Reading a Mixed Greasy and Polar Surface: A Nanobody against an LSM Domain Protein

The chemical problem here is a surface that asks for two things at once. The target is an LSM domain-containing protein from Aeromonas. Its site offers greasy side chains (Met16, Phe26, Ile47, Ile53), small polar groups (Thr45, Thr54, Ser55) and charges of both signs (Arg14, Lys24, Glu71). A binder must cover the grease without leaving the polar groups unsatisfied. All structures and binding effects described here are computed estimates, which only experiments could confirm.

Target sequence: MASEHEIRSMIGKRVMLEKKSGAKFFGTLLSFQKERNRVTLGNLTIINKSGGITSTTEKRYFNADSKITPEIA

The binder is a nanobody, numbered sequentially along its chain rather than by an antibody scheme.

Starting binder sequence: QVQLQESGGGLVQPGGSLRLSCIASGRISNIEIMGWFRQVPGKERTFVSGIIWRSGFAYYVNSVKGRFTISRDRAKNTVYLQMNSLKPEDTAVYYCAAFDASLNKTYWGQGTQVTVSS

This is the structural model for those sequences.
């Protein structure tokens, strides 16, 4: 689980967000709202565990407690 | 418009290794992700490993972490899956996949059989 400082350092960068279900979300980290425990990702590519891969330009909100990893170190 | 050709499957004993290859051809300039899925007869195809084509970022299903390594050679338009410490539960048909983000479309190879048995 990333700290607030780590999340803010990734704003504007491509990240992978993984839900506990195993679904993976690759997108640009657009913002972090600490008071709502929320991150916003855009330009997503989504991979579910059953093999579905899809992409969307729609922004989506995620729990900031999700596992978030920078795509490029 | 994208063709994928897998190779490298076979029969191995538990603990053995195999290396799968997948060569992509056709209109591949917009491929964002390549990866591997596997399917056991009577079950749905499941994710194994993927790689972001441009960055080389690799990711895996938990059951193969530490045993399987995905890599790519951009000059050869080829993705590889090095499978070490193979277990009987890894037995499946392995499919290469390539995702075109601009068309929101996944292309699939024909599959290659991996059998882990004593």
């Amino acid at each position: 689980m990333a700290s607030e400082h780590e999340i803010r350092s990734m704003i504007g960068k491509r990240v992978m967000l993984e839900k506990k279900s195993g679904a993976k979300f690759f997108g640009t980290l657009l913002s972090f709202q600490k008071e709502r425990n929320r991150v916003t990702l855009g330009n997503l590519t989504i991979i579910n565990k059953s093999g579905g891969i899809t992409s969307t330009t729609e922004k989506r909100y995620f729990n900031a407690d999700s596992k978030i990893t920078p795509e490029i170190a | 418009q994208v063709q994928l050709q897998e190779s490298g499957g076979g029969l191995v004993q538990p603990g053995g290794s195999l290396r799968l290859s997948c060569i992509a051809s056709g209109r591949i300039s917009n491929i964002e992700i390549m990866g591997w899925f596997r399917q056991v007869p009577g079950k749905e195809r499941t994710f194994v490993s993927g790689i972001i084509w441009r960055s080389g970022f690799a990711y895996y299903v938990n059951s193969v972490k530490g045993r399987f390594t995905i890599s790519r050679d951009r000059a050869k338009n080829t993705v590889y899956l090095q499978m070490n410490s193979l277990k009987p539960e890894d037995t499946a048909v392995y499919y290469c996949a390539a995702f075109d983000a601009s068309l929101n479309k996944t292309y699939w190879g024909q599959g290659t059989q991996v059998t882990v048995s004593s």

In the starting model, the binder's CDR2 residues Ile52, Phe57 and Tyr59 cover the region around the target's Phe26. CDR1 contributes Glu32, which pairs with the target's Arg14. In CDR3, Phe99 and Asn104 meet Thr54 and Ser55. Each candidate below changes the parent sequence, meaning the best design so far.

Candidate 1. The double mutation F99Y/N104D, in CDR3, comes out ahead of the starting sequence in the prediction, by a plain margin. Phe99 lies against the target's Thr45, Ile53, Thr54 and Ser55. Tyr99 keeps most of that packing and adds hydrogen bonds to Ser55, through both its side chain and its backbone. Asp104 retains Asn104's hydrogen bonds to Thr54 and the Ser55 backbone. Tyrosine's hydroxyl probably suits this polar edge, but the mutations arrive together, so neither can claim the gain. The pair becomes the parent sequence.

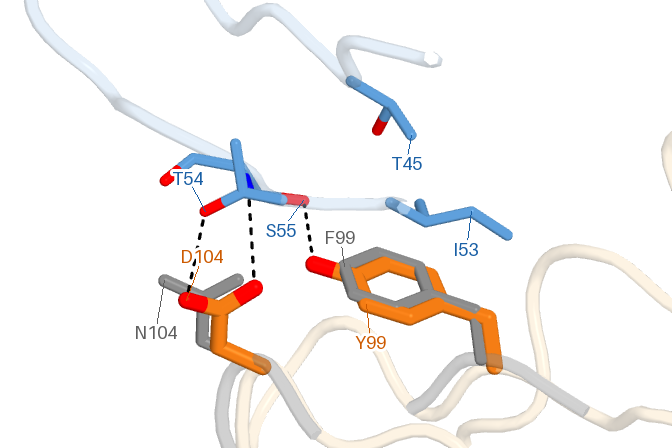
F99Y/N104D beside target residues Thr45, Ile53, Thr54 and Ser55, with the old side chains gray, the new ones orange and the target blue. Dashes in these pictures mark polar contacts in a single prediction; the text counts only contacts that most of the models share.

Candidate 2. F57Y, a single mutation in CDR2, falls far behind the parent sequence in the prediction. Phe57 rests on the target's Met16, Phe26 and Glu71. With tyrosine the model settles on no reliable placement, so there are no new contacts to read. The added hydroxyl may be poorly accommodated in this setting, though the contacts cannot show it. Phe57 stays.

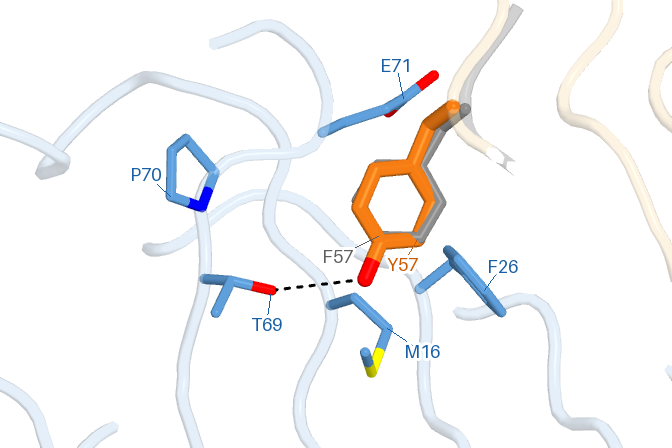
F57Y beside target residues Met16, Phe26, Thr69, Pro70 and Glu71.

Candidate 3. I33A/Y59L, joining a CDR1 mutation to one in CDR2, also lands far behind in the prediction. In the parent sequence, Ile33 packs against the target's Ile53, while Tyr59 covers Lys24, Phe26 and Ile47. Both replacements are nonpolar, but alanine is much smaller and leucine lacks an aromatic ring. Lost bulk and lost aromaticity are both plausible causes, and this pair cannot separate them. The binding mode is no longer predicted with confidence, and the parent sequence stands.

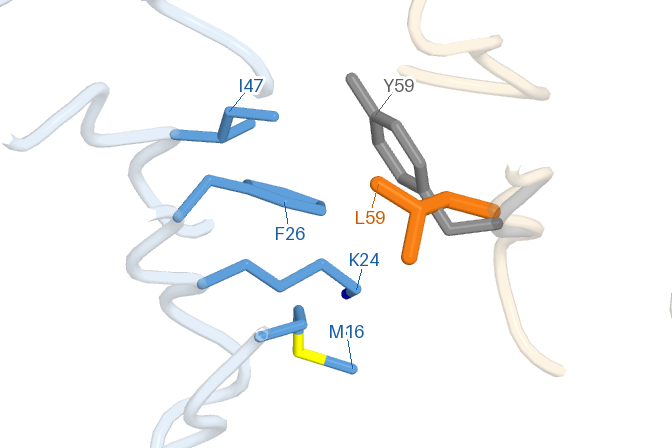
Y59L, laid onto the earlier design's pose, beside target residues Met16, Lys24, Phe26 and Ile47.

Candidate 4. Y59F/Y99V, spanning CDR2 and CDR3, comes out behind in the prediction, plainly but not drastically. Phenylalanine at 59 keeps the ring that covers Lys24, Phe26 and Ile47 and drops only the hydroxyl. Valine at 99 gives up more: it has neither the ring that packs on Thr45, Ile53 and Thr54 nor a side-chain hydroxyl for Ser55. That makes Y99V the likelier culprit, but only as an inference, since the modelled pose is uncertain. The parent sequence is unchanged.

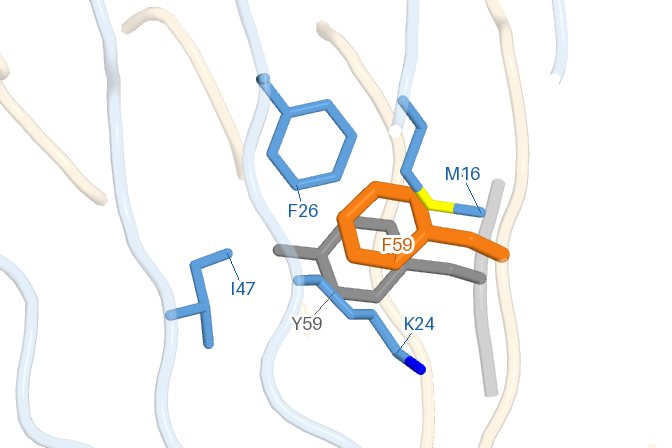
Y59F beside target residues Met16, Lys24, Phe26 and Ile47.

Candidate 5. I33V, tested alone in CDR1, is far behind the parent sequence in the prediction. Valine is isoleucine shortened by one carbon, with the same greasy character. Yet without that carbon, the packing on the target's Ile53 is no longer modelled in any dependable way. The contact seems to depend on size as well as greasiness. This also clouds candidate 3, where the still smaller alanine might have been damaging by itself. Ile33 is retained.

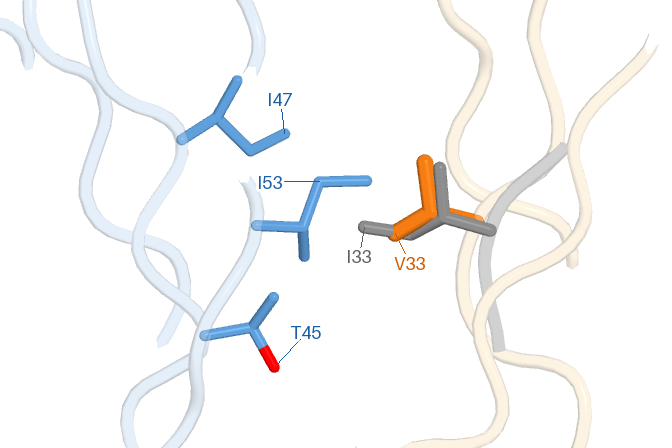
I33V beside target residues Thr45, Ile47 and Ile53.

Candidate 6. F57Y/A101K brings back the tyrosine in CDR2 alongside a new lysine in CDR3, and it comes out far ahead in the prediction. Tyr57 covers the same Met16, Phe26 and Glu71 as Phe57 did. Ala101 makes only slight contact with the target's Ser55, whereas Lys101 hydrogen-bonds to Thr45, despite lying near the like-charged Arg14. Elsewhere, Glu32 now packs on Thr45 and Ile33 on Ile47. Since F57Y fails alone, the lysine appears essential to the gain, perhaps through its longer polar reach, but A101K has not been tried by itself. This double mutant is the new parent sequence.

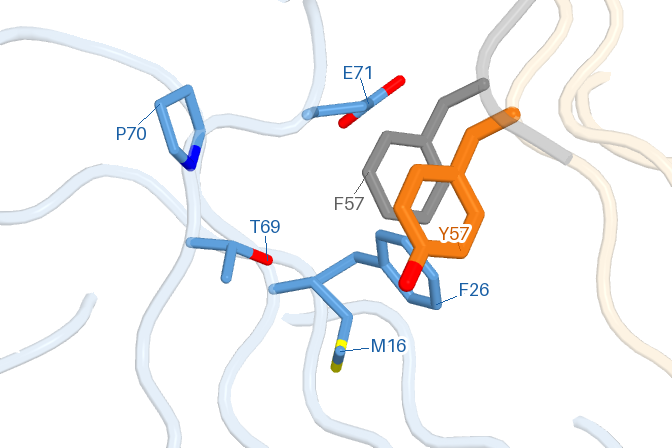
F57Y beside target residues Met16, Phe26, Thr69, Pro70 and Glu71.

Candidate 7. Y59E, a single mutation in CDR2, drops far behind in the prediction. Tyr59 now packs on the target's Lys24 and Ile47. Glutamate might be expected to attract Lys24, but it brings a charge to greasy Ile47 and has no ring to cover it. The loss of that nonpolar cover probably outweighs any attraction, though no trustworthy pose exists to confirm it. Tyr59 remains in the parent sequence.

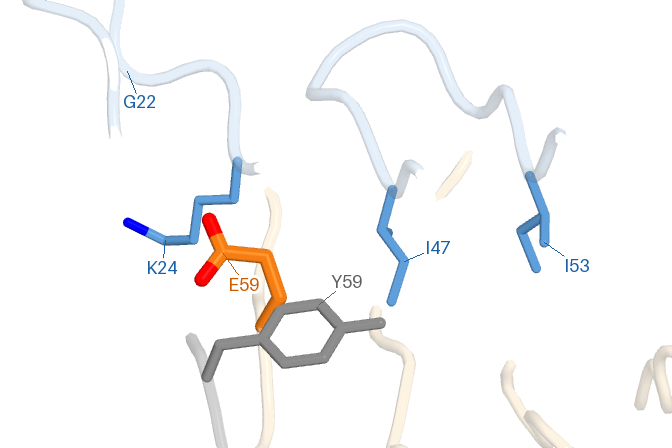
Y59E beside target residues Gly22, Lys24, Ile47 and Ile53.

Candidate 8. I33V/Y99T, in CDR1 and CDR3, is another that finishes far behind in the prediction. Ile33 touches both Ile47 and Ile53 in this parent sequence, and Tyr99 packs on Ile53 and Thr54 while hydrogen-bonding to Ser55. Threonine keeps a hydroxyl but loses the aromatic ring. Because I33V was damaging alone in an earlier background, the share due to Y99T cannot be judged. The model gives no firm binding mode, and neither mutation is kept.

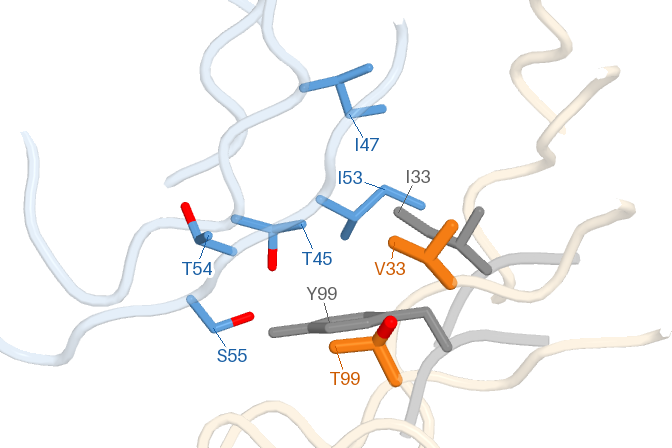
I33V/Y99T beside target residues Thr45, Ile47, Ile53, Thr54 and Ser55.

Candidate 9. I33S/D104E, again pairing CDR1 with CDR3, sits far behind the parent sequence in the prediction. Ser33 still packs on the target's Ile53 and hydrogen-bonds to its backbone, but contact with Ile47 disappears. Glu104 holds no stable contact, where Asp104 had engaged Thr54 and Ser55. The whole binder is also placed differently, so the comparison is loose. A small polar serine is likely a poor substitute for isoleucine between two greasy residues, but the blame remains shared. The parent sequence carries on.

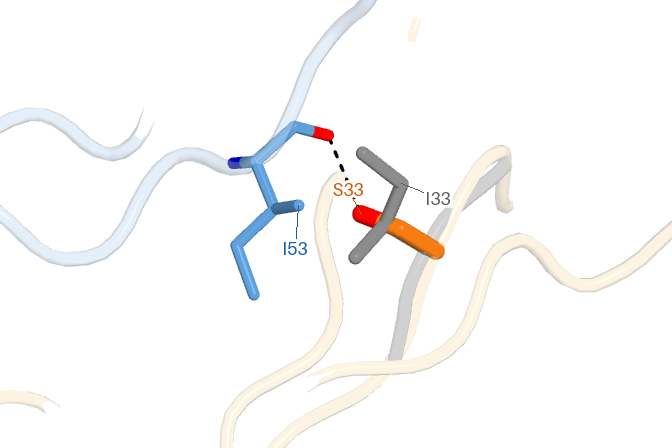
I33S beside target residue Ile53, with the old binder laid onto the new pose.

Candidate 10. D104E, now alone in CDR3, is far behind in the prediction. The charge is unchanged and the side chain is just one carbon longer, yet the hydrogen bonds to Thr54 and the Ser55 backbone vanish, leaving only packing on Ser55. Two contacts appear elsewhere: Glu32 forms a salt bridge with Arg14, and Lys101 hydrogen-bonds to the backbone of Leu44. They do not rescue the predicted result. Length, not charge, seems to be the difficulty, so Asp104 stays.

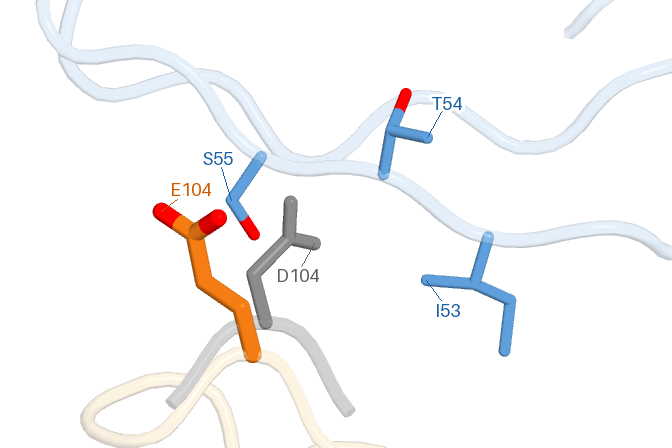
D104E beside target residues Ile53, Thr54 and Ser55.

Candidate 11. I52F/Y99V, in CDR2 and CDR3, comes out far behind in the prediction. Ile52 packs on the target's Phe26, and phenylalanine would put a bulkier ring there. Valine at 99 again forfeits the ring and hydroxyl that serve Ile53, Thr54 and Ser55. Y99V has now appeared in two losing pairs, which is suggestive but not proof. No clear pose emerges to divide the responsibility, and both original residues are kept.

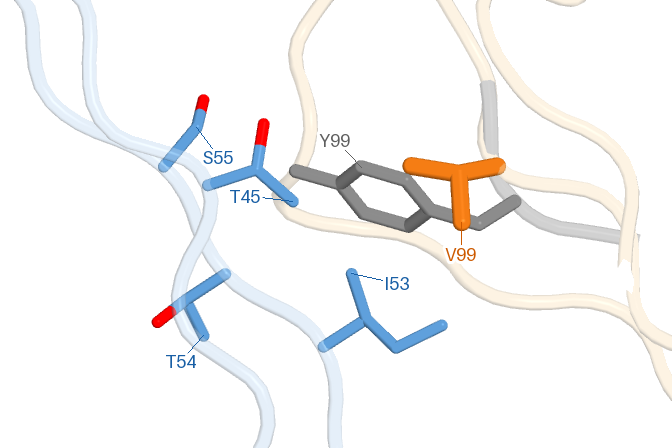
Y99V beside target residues Thr45, Ile53, Thr54 and Ser55.

Candidate 12. Y57L, a lone CDR2 mutation, comes out level with the parent sequence in the prediction. Leu57 packs on Met16 only, giving up Phe26 and Glu71, and Ser55 of the binder loses its hydrogen bond to Glu71. In exchange, Glu32 forms a salt bridge with Arg14 and packs on Phe26, while Ile52 reaches Met16. These gains may offset the losses. The position evidently tolerates a greasy side chain without a ring, but with no advantage predicted, Tyr57 is carried forward.

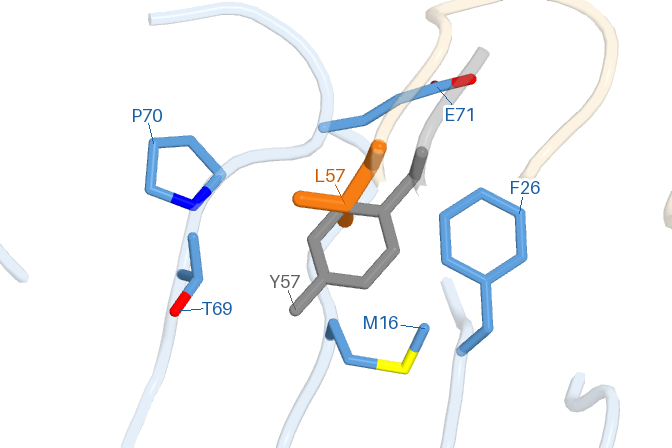
Y57L beside target residues Met16, Phe26, Thr69, Pro70 and Glu71.

Candidate 13. K101N, a single mutation in CDR3, falls far behind in the prediction. Lys101 hydrogen-bonds to the target's Thr45 while tolerating nearby Arg14. Asparagine is polar too and would remove the like charge, but it is considerably shorter. Its reach may simply be inadequate, though the unsettled model offers no contacts to test this. Lys101 keeps its place.

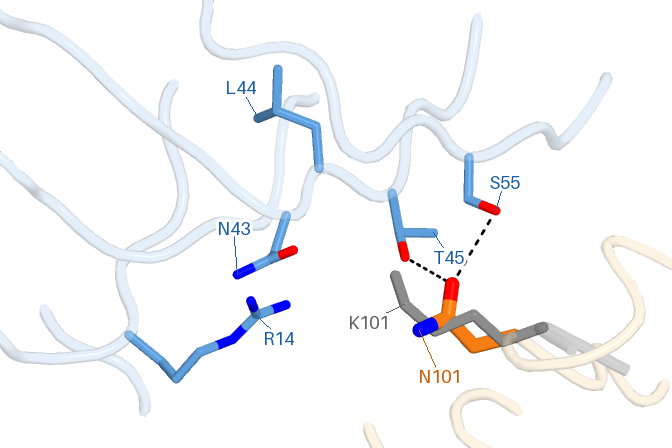
K101N beside target residues Arg14, Asn43, Leu44, Thr45 and Ser55.

Candidate 14. Y57I/D104S, in CDR2 and CDR3, ends far behind in the prediction. Isoleucine is greasy, like the leucine that held level at 57, but it is branched nearer the backbone. Serine at 104 is shorter than aspartate and uncharged, which probably weakens the hydrogen bonding to Thr54 and Ser55. That points toward D104S, without clearing Y57I. No pose is predicted reliably, and the parent sequence is untouched.

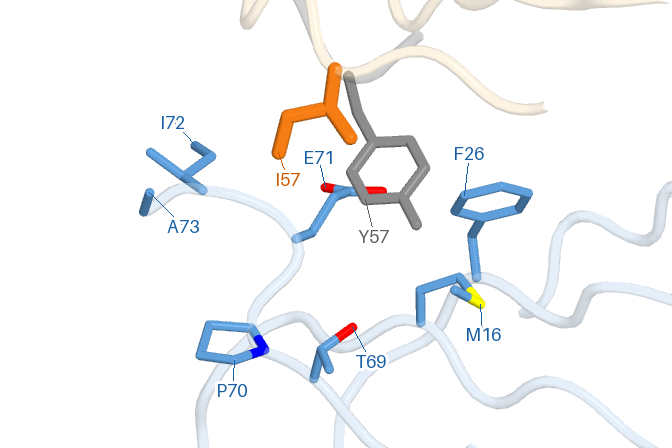
Y57I beside target residues Met16, Phe26, Thr69, Pro70, Glu71, Ile72 and Ala73.

Candidate 15. I52M, alone in CDR2, comes out ahead in the prediction by a plain margin. Ile52 packs on the target's Phe26; Met52 keeps that contact and extends to Glu71. Lys101 also picks up a hydrogen bond to Ser55. Methionine's longer, unbranched side chain likely lets it cover more of the surface while remaining nonpolar. The mutation joins the parent sequence.

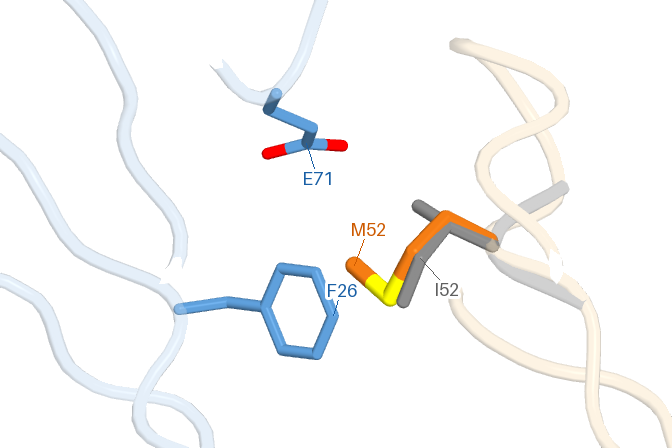
I52M beside target residues Phe26 and Glu71.

Candidate 16. Y57E/Y59R puts two charges into CDR2 and comes out far behind in the prediction. Tyr57 packs on Met16, Phe26 and Glu71, and Tyr59 on Lys24 and Ile47. Glutamate would bring a negative charge near Glu71, and arginine a positive one near Lys24, so repulsion is a reasonable suspicion at both positions, along with the loss of two rings. The binding mode is not resolved, and the two effects cannot be separated. Both tyrosines stay.

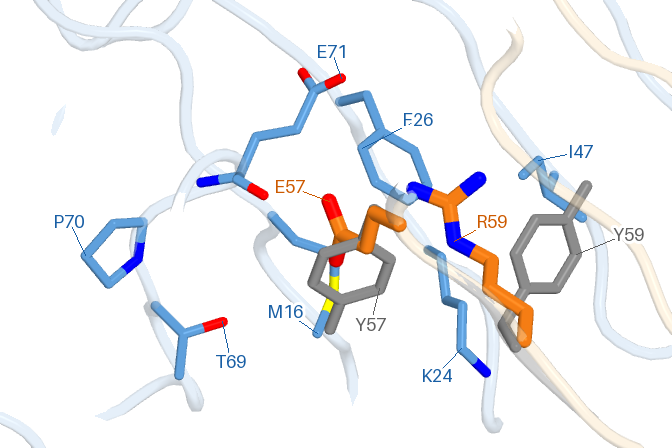
Y57E/Y59R, laid onto the earlier design's pose, beside target residues Met16, Lys24, Phe26, Ile47, Thr69, Pro70 and Glu71.

Candidate 17. E32N/Y99R, in CDR1 and CDR3, is far behind the parent sequence in the prediction. Glu32 hydrogen-bonds to and packs on the target's Thr45; asparagine is shorter and has no charge. Arginine at 99 replaces a ring that packs on Ile53 and Thr54 with a flexible, charged chain, probably a poor match for Ile53. Again no dependable pose is available, and the pair leaves the blame undivided. The parent sequence is retained.

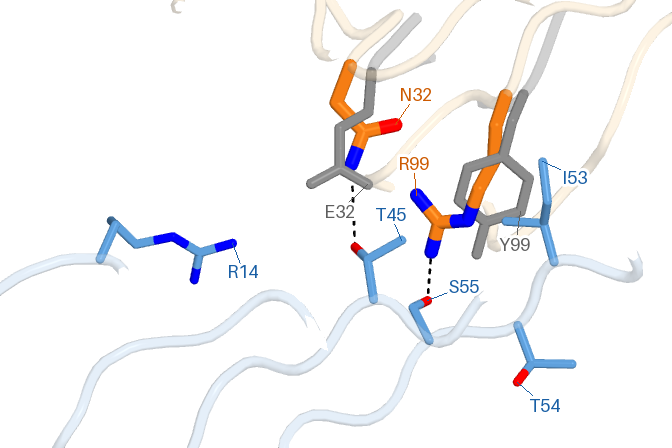
E32N/Y99R beside target residues Arg14, Thr45, Ile53, Thr54 and Ser55.

The best design overall is therefore candidate 15, which carries I52M, F57Y, F99Y, A101K and N104D and comes out far ahead of the starting sequence in the prediction.

Final binder sequence: QVQLQESGGGLVQPGGSLRLSCIASGRISNIEIMGWFRQVPGKERTFVSGIMWRSGYAYYVNSVKGRFTISRDRAKNTVYLQMNSLKPEDTAVYYCAAYDKSLDKTYWGQGTQVTVSS

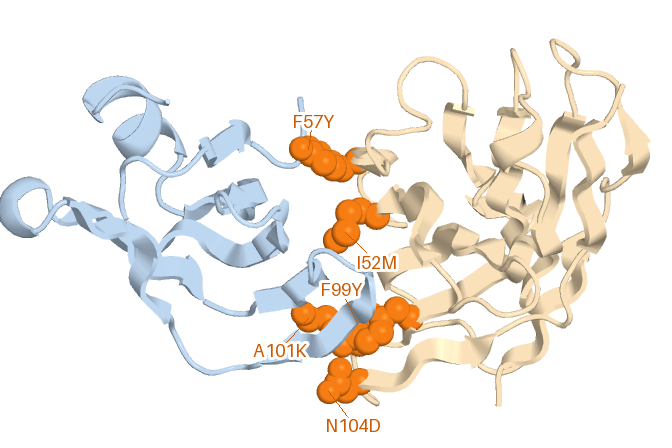
The whole final complex, with the target pale blue, the binder pale orange and the side chains that differ from the start shown as orange spheres.

What does this target want from a binder? The predictions favor a greasy core with exact polar contacts around it. At 33, they favor isoleucine against Ile47 and Ile53: valine fails alone, and alanine and serine fail in pairs. At 59, an aromatic tyrosine over Lys24 and Ile47 is the safe choice. Glutamate fails there alone, while phenylalanine, leucine and arginine were tried only alongside other mutations. Position 52 favors a long, flexible, nonpolar side chain, with methionine ahead of isoleucine on Phe26.

Position 57 is more forgiving, since tyrosine and leucine come out level, but context matters: tyrosine fails before Lys101 is present and succeeds alongside it. At 101, a long polar side chain that reaches Thr45 is favored, and asparagine is no replacement. Position 104 favors aspartate at its exact length, because glutamate loses the hydrogen bonds to Thr54 and Ser55. Tyrosine at 99 combines packing on Ile53 with hydrogen bonds to Ser55. Valine, threonine and arginine all lose there, though never in isolation. Glu32 is worth keeping for Thr45, on the thinner evidence of one paired mutation.

What to avoid, on these predictions, is trimming the greasy contacts, placing charges over Ile47 or Ile53, and assuming that a similar side chain of different length will do the same job.